# Minibinder variants against a phage tail fibre protein

The target was a phage tail fibre protein N-terminal domain-containing protein from Bacillota, possibly just one domain of it.

Target sequence: MSYQVTTLQARKDMAKARIGQIALPRITHIAFGTGGHAPGDVLTPVKPSETATALEQEVARYPIASATLINDTTVQYKVVIPKGTLNGVVLTEQALIDQNGKVVAIKTFGAKKKEPEDEFTFTWDEDF

Starting binder: QKLREEIIKILLKKNKYFGKLYNRKILGEDPDRTYPIPDSDDEDDMTEEEYKVYKEIMRELLK

Backbone model:
Amino acid sequence: MSYQVTTLQARKDMAKARIGQIALPRITHIAFGTGGHAPGDVLTPVKPSETATALEQEVARYPIASATLINDTTVQYKVVIPKGTLNGVVLTEQALIDQNGKVVAIKTFGAKKKEPEDEFTFTWDEDF
Amino acid sequence: QKLREEIIKILLKKNKYFGKLYNRKILGEDPDRTYPIPDSDDEDDMTEEEYKVYKEIMRELLK
């Protein structure tokens, strides 16, 4: 089972945007990491804290390759992890990163091990 | 036994990342074969029984 949370700092920004204090920050990257699982068990994700401001063990960030409204209330993001990068890394967590560098949402998931011949494309559907 | 084998067949159809690892490491398929990308929430549509078998096999495949 995977887990996902929207962070408290993202929710604060959404509230400020609603009253016109700021524009809603755009999502610019998806970060990946090797934490967010039970100790010693990469196949058992743990629900992230809503108060988290970072991944547990971030190893890389990738720019958004596409961002598309797939319906009136859902944005679909895609990122690509190219061949030849993160080789041998067991990915277990990811985050939406906004233009101010804030973590907007965190997802933890069962291990995806990156191999040299792999090109991973991850899709993230952000529901409003 | 037979139930486990039926679950493996289901997982091979349902889960592209499981299928990639299983086919390469257990069935010895051609390493040049291209596989679809993983999806981080691809475990979420498994039944409890499918998930148990999935985790048992994946522990071996990730070694």
């Amino acid at each position: 089972m995977s887990y996902q949370v929207t962070t408290l700092q993202a929710r604060k920004d959404m509230a400020k945007a609603r009253i016109g204090q700021i524009a809603l920050p755009r999502i610019t990257h998806i970060a990946f990491g090797t934490g967010g699982h039970a100790p010693g068990d990469v196949l058992t994700p743990v629900k992230p804290s809503e108060t988290a401001t970072a991944l547990e063990q971030e190893v890389a960030r990738y720019p958004i390759a596409s961002a598309t409204l797939i319906n009136d209330t859902t944005v679909q993001y895609k990122v690509v992890i190219p061949k030849g990068t993160l080789n041998g890394v067991v990915l277990t967590e990811q985050a939406l990163i906004d233009q101010n560098g804030k973590v907007v949402a965190i997802k933890t998931f069962g291990a995806k091990k990156k191999e040299p011949e792999d090109e991973f494309t991850f899709t993230w559907d952000e529901d409003f | 036994q037979k139930l486990r084998e039926e679950i493996i067949k289901i997982l091979l159809k349902k889960n592209k990342y499981f299928g990639k690892l299983y086919n390469r490491k257990i069935l010895g398929e051609d390493p040049d074969r291209t596989y679809p990308i993983p999806d981080s929430d691809d475990e979420d549509d498994m039944t409890e029984e499918e998930y148990k078998v999935y985790k048992e096999i994946m522990r071996e495949l990730l070694k």

All structures and binding changes here are a computational model's predictions, and none was observed experimentally.

## Binder loops and the last helix

E29K, in a binder loop, gave a large predicted gain and became the parent, the design that later variants were built on and compared with. Neither side chain held a contact with the target. Elsewhere, binder I37 reached target F122, and binder D39 formed a salt bridge with K107 and a backbone hydrogen bond with T123, while binder R24 and S40 lost polar contacts. The charge reversal may have suited the target's acidic stretch around E117, but no direct contact explained the gain.

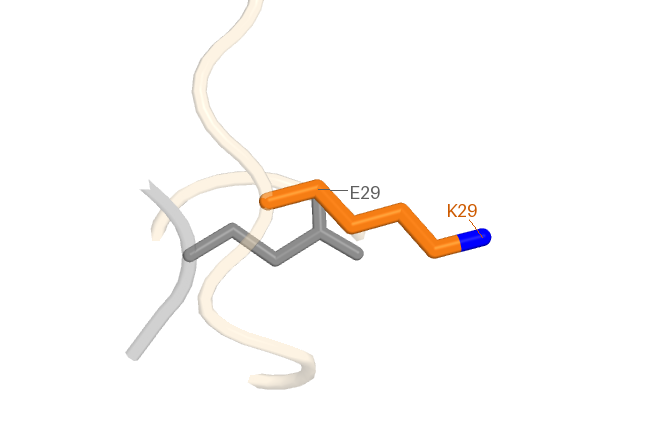
E29K, with no target residue near enough to draw; close-ups show the old side chain in gray, the new in orange and target residues in blue. Throughout, dashed lines are the polar contacts of just the one model drawn; the discussion ignores those that don't recur across predictions.

L62E came out far behind in the prediction. Near the end of the binder's last helix, the leucine had rested against target L43, with its backbone hydrogen-bonded to K113. Glutamate kept neither interaction and only grazed K113, suggesting that a carboxylate suited this partly hydrophobic spot poorly despite the nearby lysine.

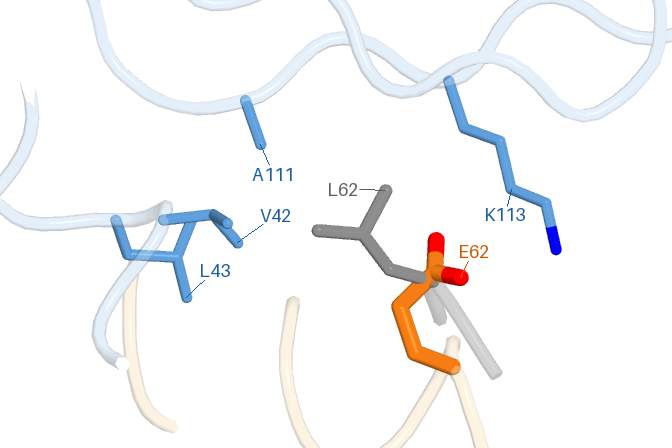
L62E with target V42, L43, A111 and K113.

R33Y made the binder much less likely to bind, by the model. This loop arginine had formed salt bridges with target E117 and D118 and a backbone hydrogen bond with E119. Tyrosine lost them all, and binder Y35 lost contacts too. Binder K20 and R24 took up salt bridges with the same acids, but apparently could not replace a charge anchoring the start of the binder's strand.

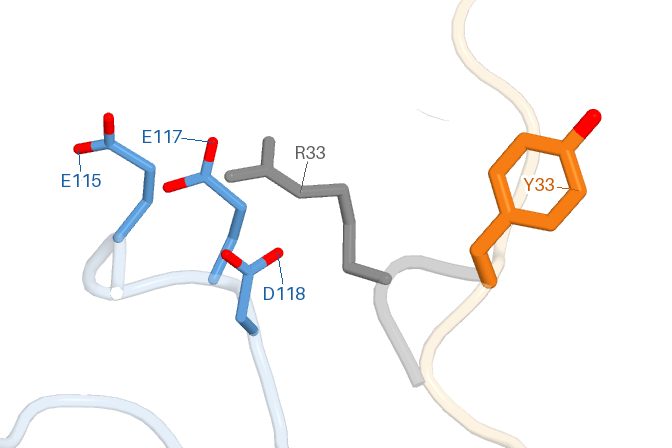
R33Y with target E115, E117 and D118.

M58W and L62I together brought a predicted loss. In the last helix, tryptophan extended methionine's contact with target L43 to V42 and A111. Isoleucine stayed on K113 but left L43, and binder K55 lost its hydrogen bond to T44. The tryptophan's wider reach did not make a better design, though the loss could not be assigned to either change.

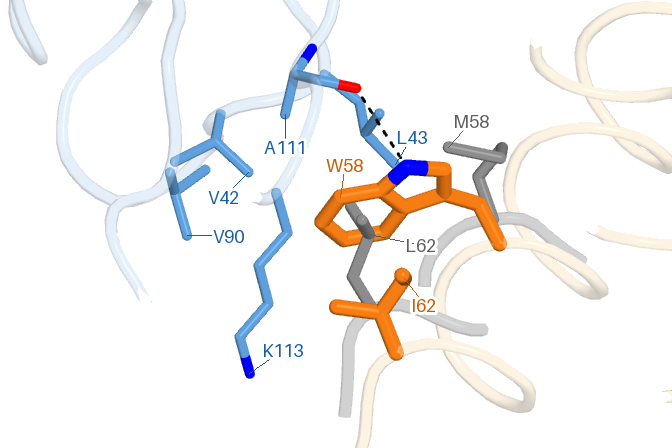
M58W and L62I with target V42, L43, V90, A111 and K113.

## Around target F120 and L43

For I37H, the model predicted a large loss. In the binder's strand, isoleucine had nestled against target K112, F120 and F122 while its backbone paired with T121 and T123. Histidine retained none of this. A branched hydrophobic side chain probably both filled the aromatic patch and held the strands together, which a polar ring could not do.

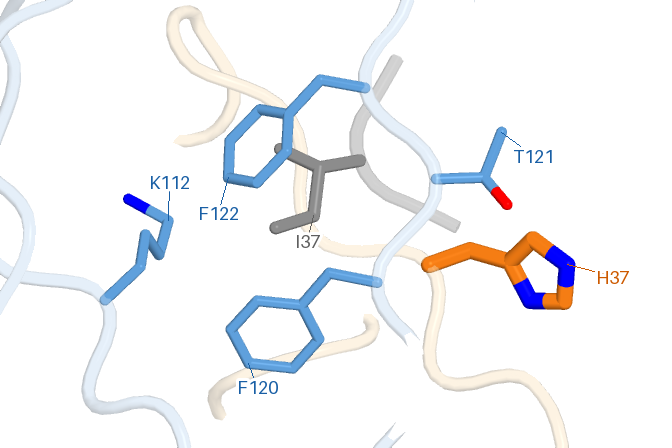
I37H with target K112, F120, T121 and F122.

Y17Q also fell far behind in the prediction. Glutamine, in the binder's second helix, preserved tyrosine's contact with target K112 and its hydrogen bond to the K113 backbone, but no longer reached F120. The binder shifted on the target, and its R33 lost contacts with E117 and D118. The hydrogen bond alone seemed insufficient without the ring.

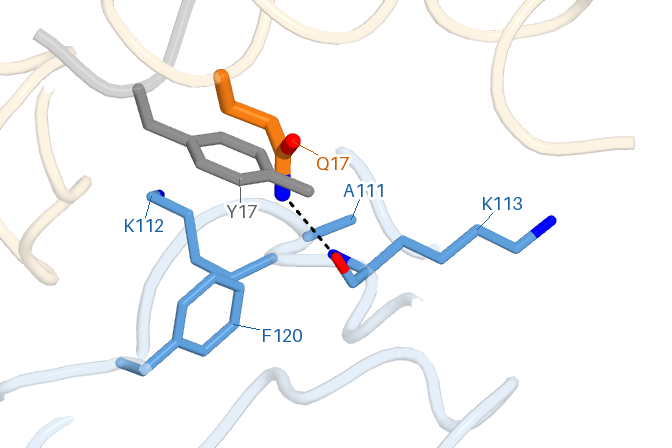
Y17Q with target A111, K112, K113 and F120.

K55R left predicted binding essentially unchanged, and the parent stayed. Like lysine, arginine in the last helix formed a salt bridge with target D41, lay against L43 and hydrogen-bonded to T44. An added bond to the L43 backbone brought no evident benefit, so either long, positive side chain appeared to serve.

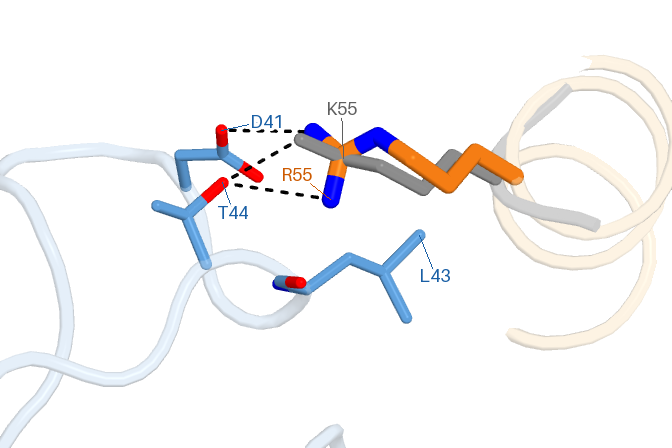
K55R with target D41, L43 and T44.

I37V with R59Q came out level in the prediction and was not adopted. Valine lost touch with target F120 but kept K112, F122 and the backbone pairing. Glutamine only brushed L43, where arginine had rested, and binder Y54 gained contact there. In contrast to histidine, a smaller branched hydrophobe seemed enough to keep the strand in place.

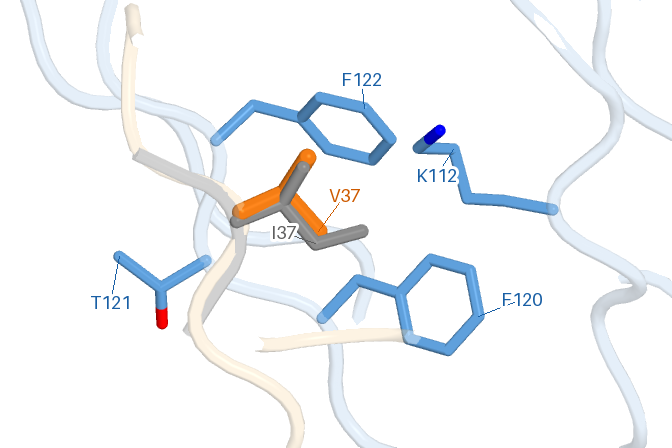
I37V with target K112, F120, T121 and F122.

## The target's N-terminus and edge strand

I10K with Y51F came out ahead in the prediction, and this variant became the parent. Position 10, in the first helix, held no target contact with either residue. In the last helix, removing the hydroxyl at 51 traded a hydrogen bond to the target's L43 backbone for hydrophobic contact with M1. Binder D42 gained bonds to target S2 and K112, while binder D44 let go of S2 and L62 left L43. A better fit at the target's N-terminus was plausible, but neither change was tested alone.

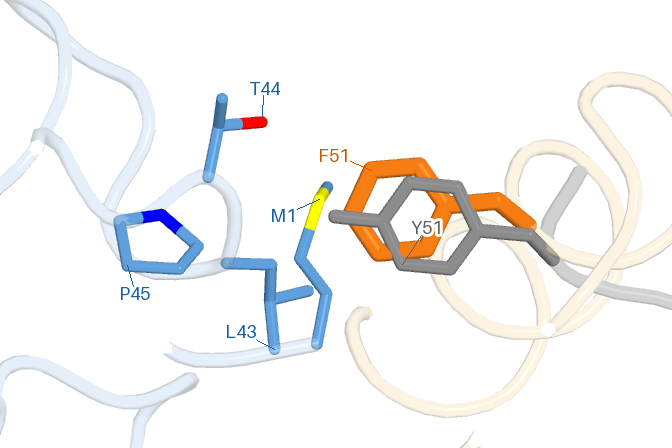
Y51F with target M1, L43, T44 and P45.

S40P produced a predicted loss. Neither residue engaged the target from this position in the binder's third helix, although binder D42 lost a backbone hydrogen bond to target S2. Proline restricts the backbone and lacks an amide hydrogen, so it may have disturbed the segment carrying D39 and D42.

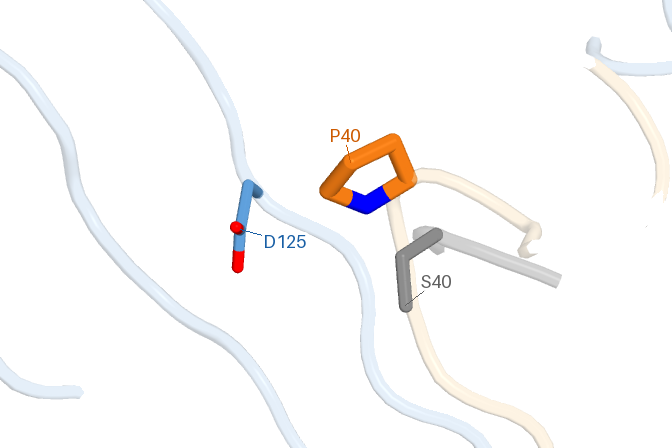
S40P with target D125.

With Y35L, the binder was less likely to bind, by the model. Leucine preserved this strand position's contacts with target D118 and F120 and its backbone pairing with E119 and T121, though binder R33 no longer lay against D118. The contacts explained little, but a broad aromatic ring may have covered the surface or supported the strand better.

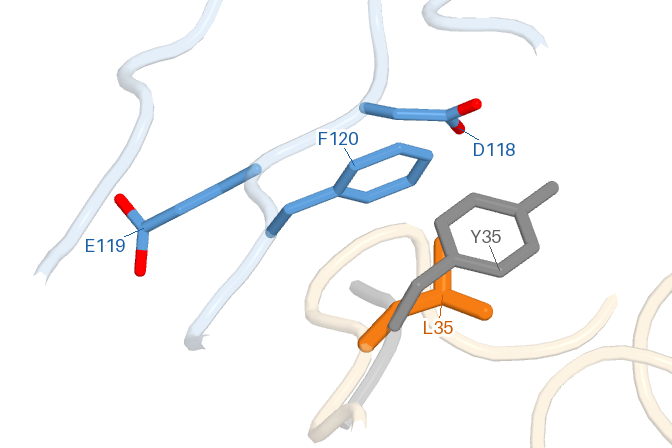
Y35L with target D118, E119 and F120.

## The acidic loop and the L43 patch

R33L with M58I led to a large predicted loss. Leucine gave up the salt bridges to target E117 and D118 and the backbone bond to E119, while isoleucine maintained methionine's contact with L43. Given the R33Y result, the missing arginine was the likelier cause, although M58I could have contributed.

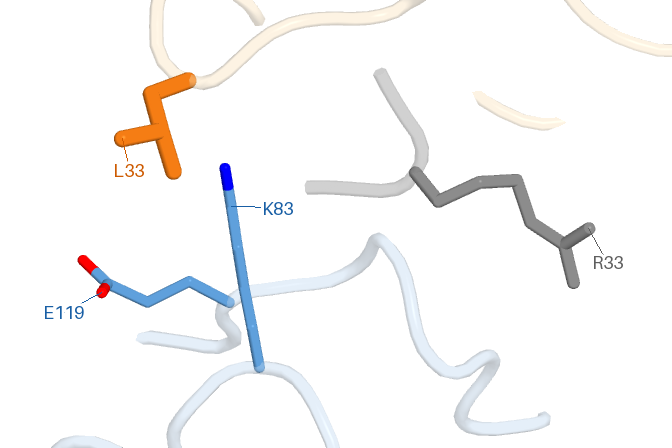
R33L with target K83 and E119, the old binder laid onto the new pose.

R33F with Y54L came out behind in the prediction. Phenylalanine lost the salt bridges but kept contact with target E117 and the backbone bond to E119, perhaps explaining a milder loss than with the other replacements at 33. In the last helix, leucine dropped tyrosine's marginal contact with L43. Binder D42 also lost bonds to S2 and K112, and the two changes' effects could not be separated.

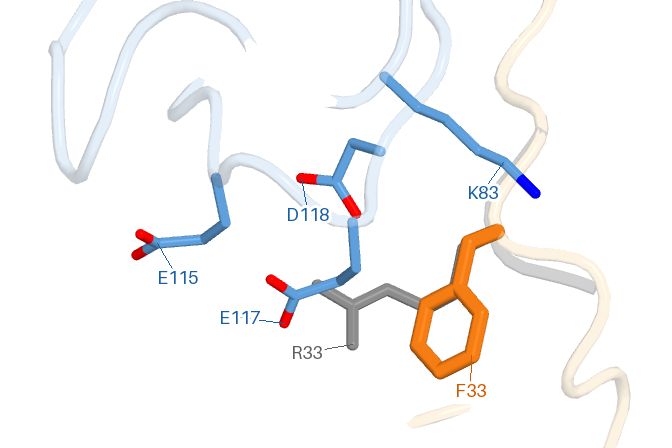
R33F with target K83, E115, E117 and D118.

M58V with K63D was far less likely to bind, by the model. Valine still met target L43, and the binder's terminal lysine had only skimmed K113, which aspartate did not contact. Binder D39 and D42 lost hydrogen bonds to target D125 and S2. The local contacts did not account for so large a loss; valine's weak helix preference or the added negative charge may have mattered.

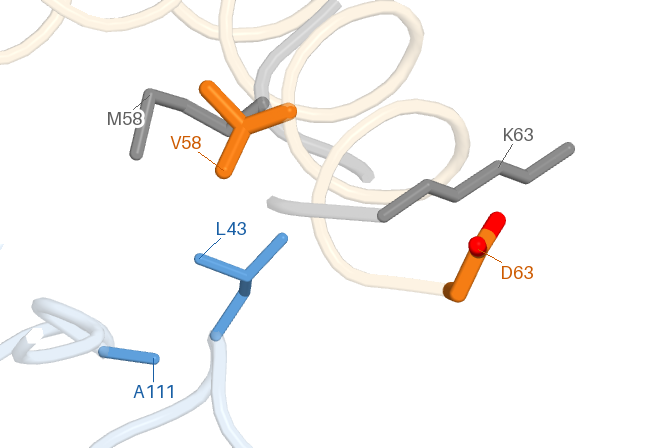
M58V and K63D with target L43 and A111.

## Along and beside the binder's strand

Y17M with K55M gave a large predicted loss. Both methionines retained the nonpolar contacts, 17 with target K112 and F120 and 55 with L43. However, 17 lost its hydrogen bond to the K113 backbone, and 55 its bonds to D41 and T44. Together with Y17Q, this suggested that tyrosine offered both a ring and a hydroxyl worth keeping, though K55M might explain the loss here.

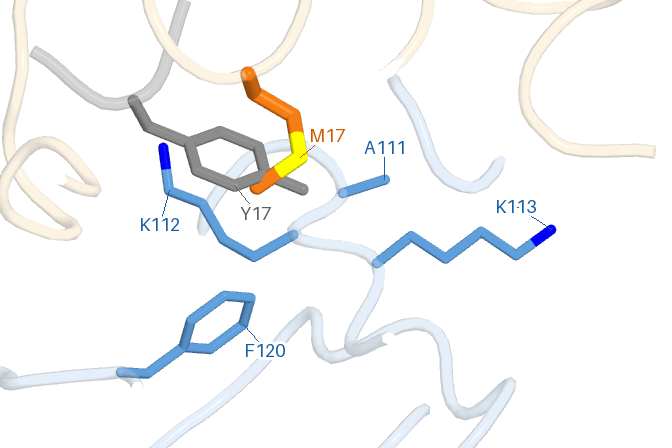
Y17M with target A111, K112, K113 and F120.

I37K with D42S landed far behind in the prediction. Lysine left the target's F120–F122 patch and lost the backbone pairing with T121 and T123. Serine, in the third helix, lost aspartate's contacts with S2 and its salt bridge to K112, and binder D39 came away from K107, W124 and D125. The result echoed I37H, but the share due to D42S remained unknown.

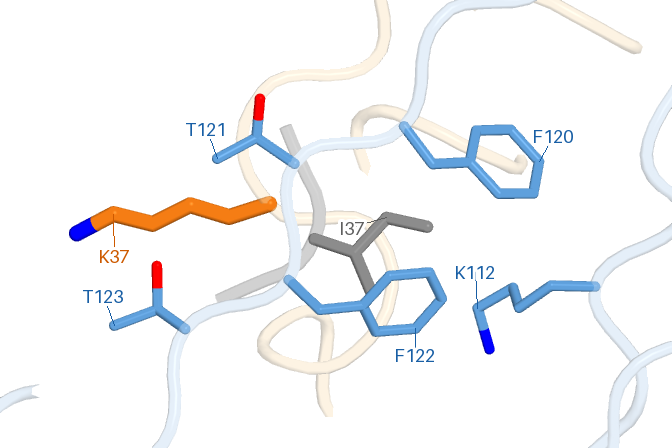
I37K with target K112, F120, T121, F122 and T123.

P36L made no appreciable difference to the prediction and was not kept. Leucine lay against target T121, which proline had only grazed. Its neighbours 35 and 37 faced the aromatic patch, so this strand position probably pointed away from it, where extra contact offered little.

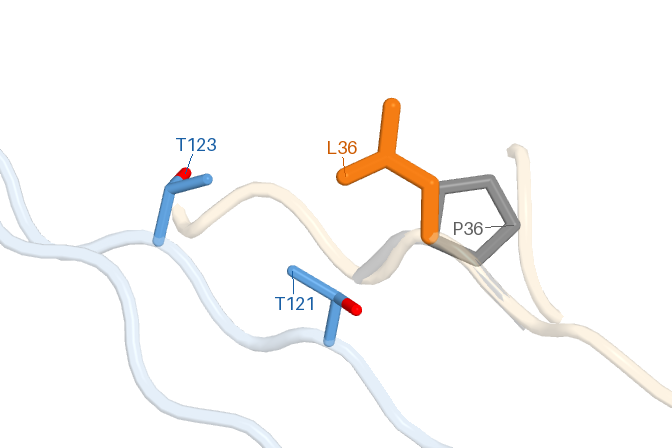
P36L with target T121 and T123.

## What the predictions favor

The best design carried I10K, E29K and Y51F, and came out far ahead of the starting binder in the prediction.

Final binder: QKLREEIIKKLLKKNKYFGKLYNRKILGKDPDRTYPIPDSDDEDDMTEEEFKVYKEIMRELLK

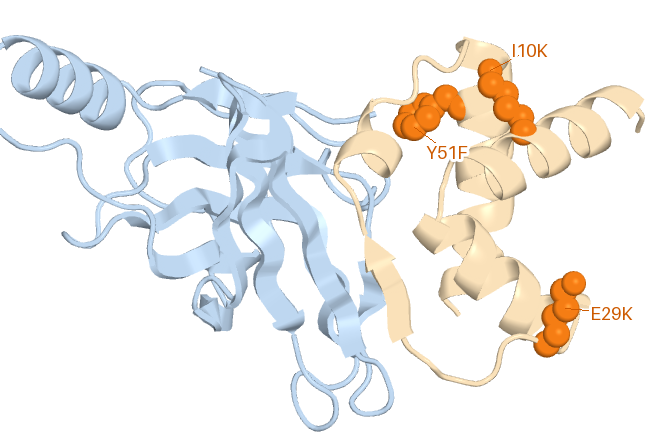
The final complex, with the target in pale blue, the binder in pale orange and side chains that differ from the start as orange spheres.

The predictions favored a binder strand paired with target E119, T121 and T123, with tyrosine at binder position 35 and a branched hydrophobe, isoleucine or valine, at 37 against the F120–F122 patch. Beside it, they favored arginine at 33 for target E117 and D118, and tyrosine at 17 to cover F120 and bond to the K113 backbone. Binder D39 and D42 paired with target K107 and K112, though neither was tested alone.

In the binder's last helix, the preferred arrangement had lysine or arginine at 55 for target D41 and T44, methionine at 58 against L43, and leucine at 62. Phenylalanine at 51, against target M1, was supported only together with lysine at 10. Lysine at 29 was strongly favored despite lying outside the contact surface.

By the model, the changes to avoid were removing the charge at binder position 33, putting polar or charged residues at 37, replacing the tyrosines at 17 or 35 with the non-aromatic residues tried, and introducing proline at 40 or glutamate at 62. Extra contacts at 36, 55 and 58 brought no predicted gain in the variants tried.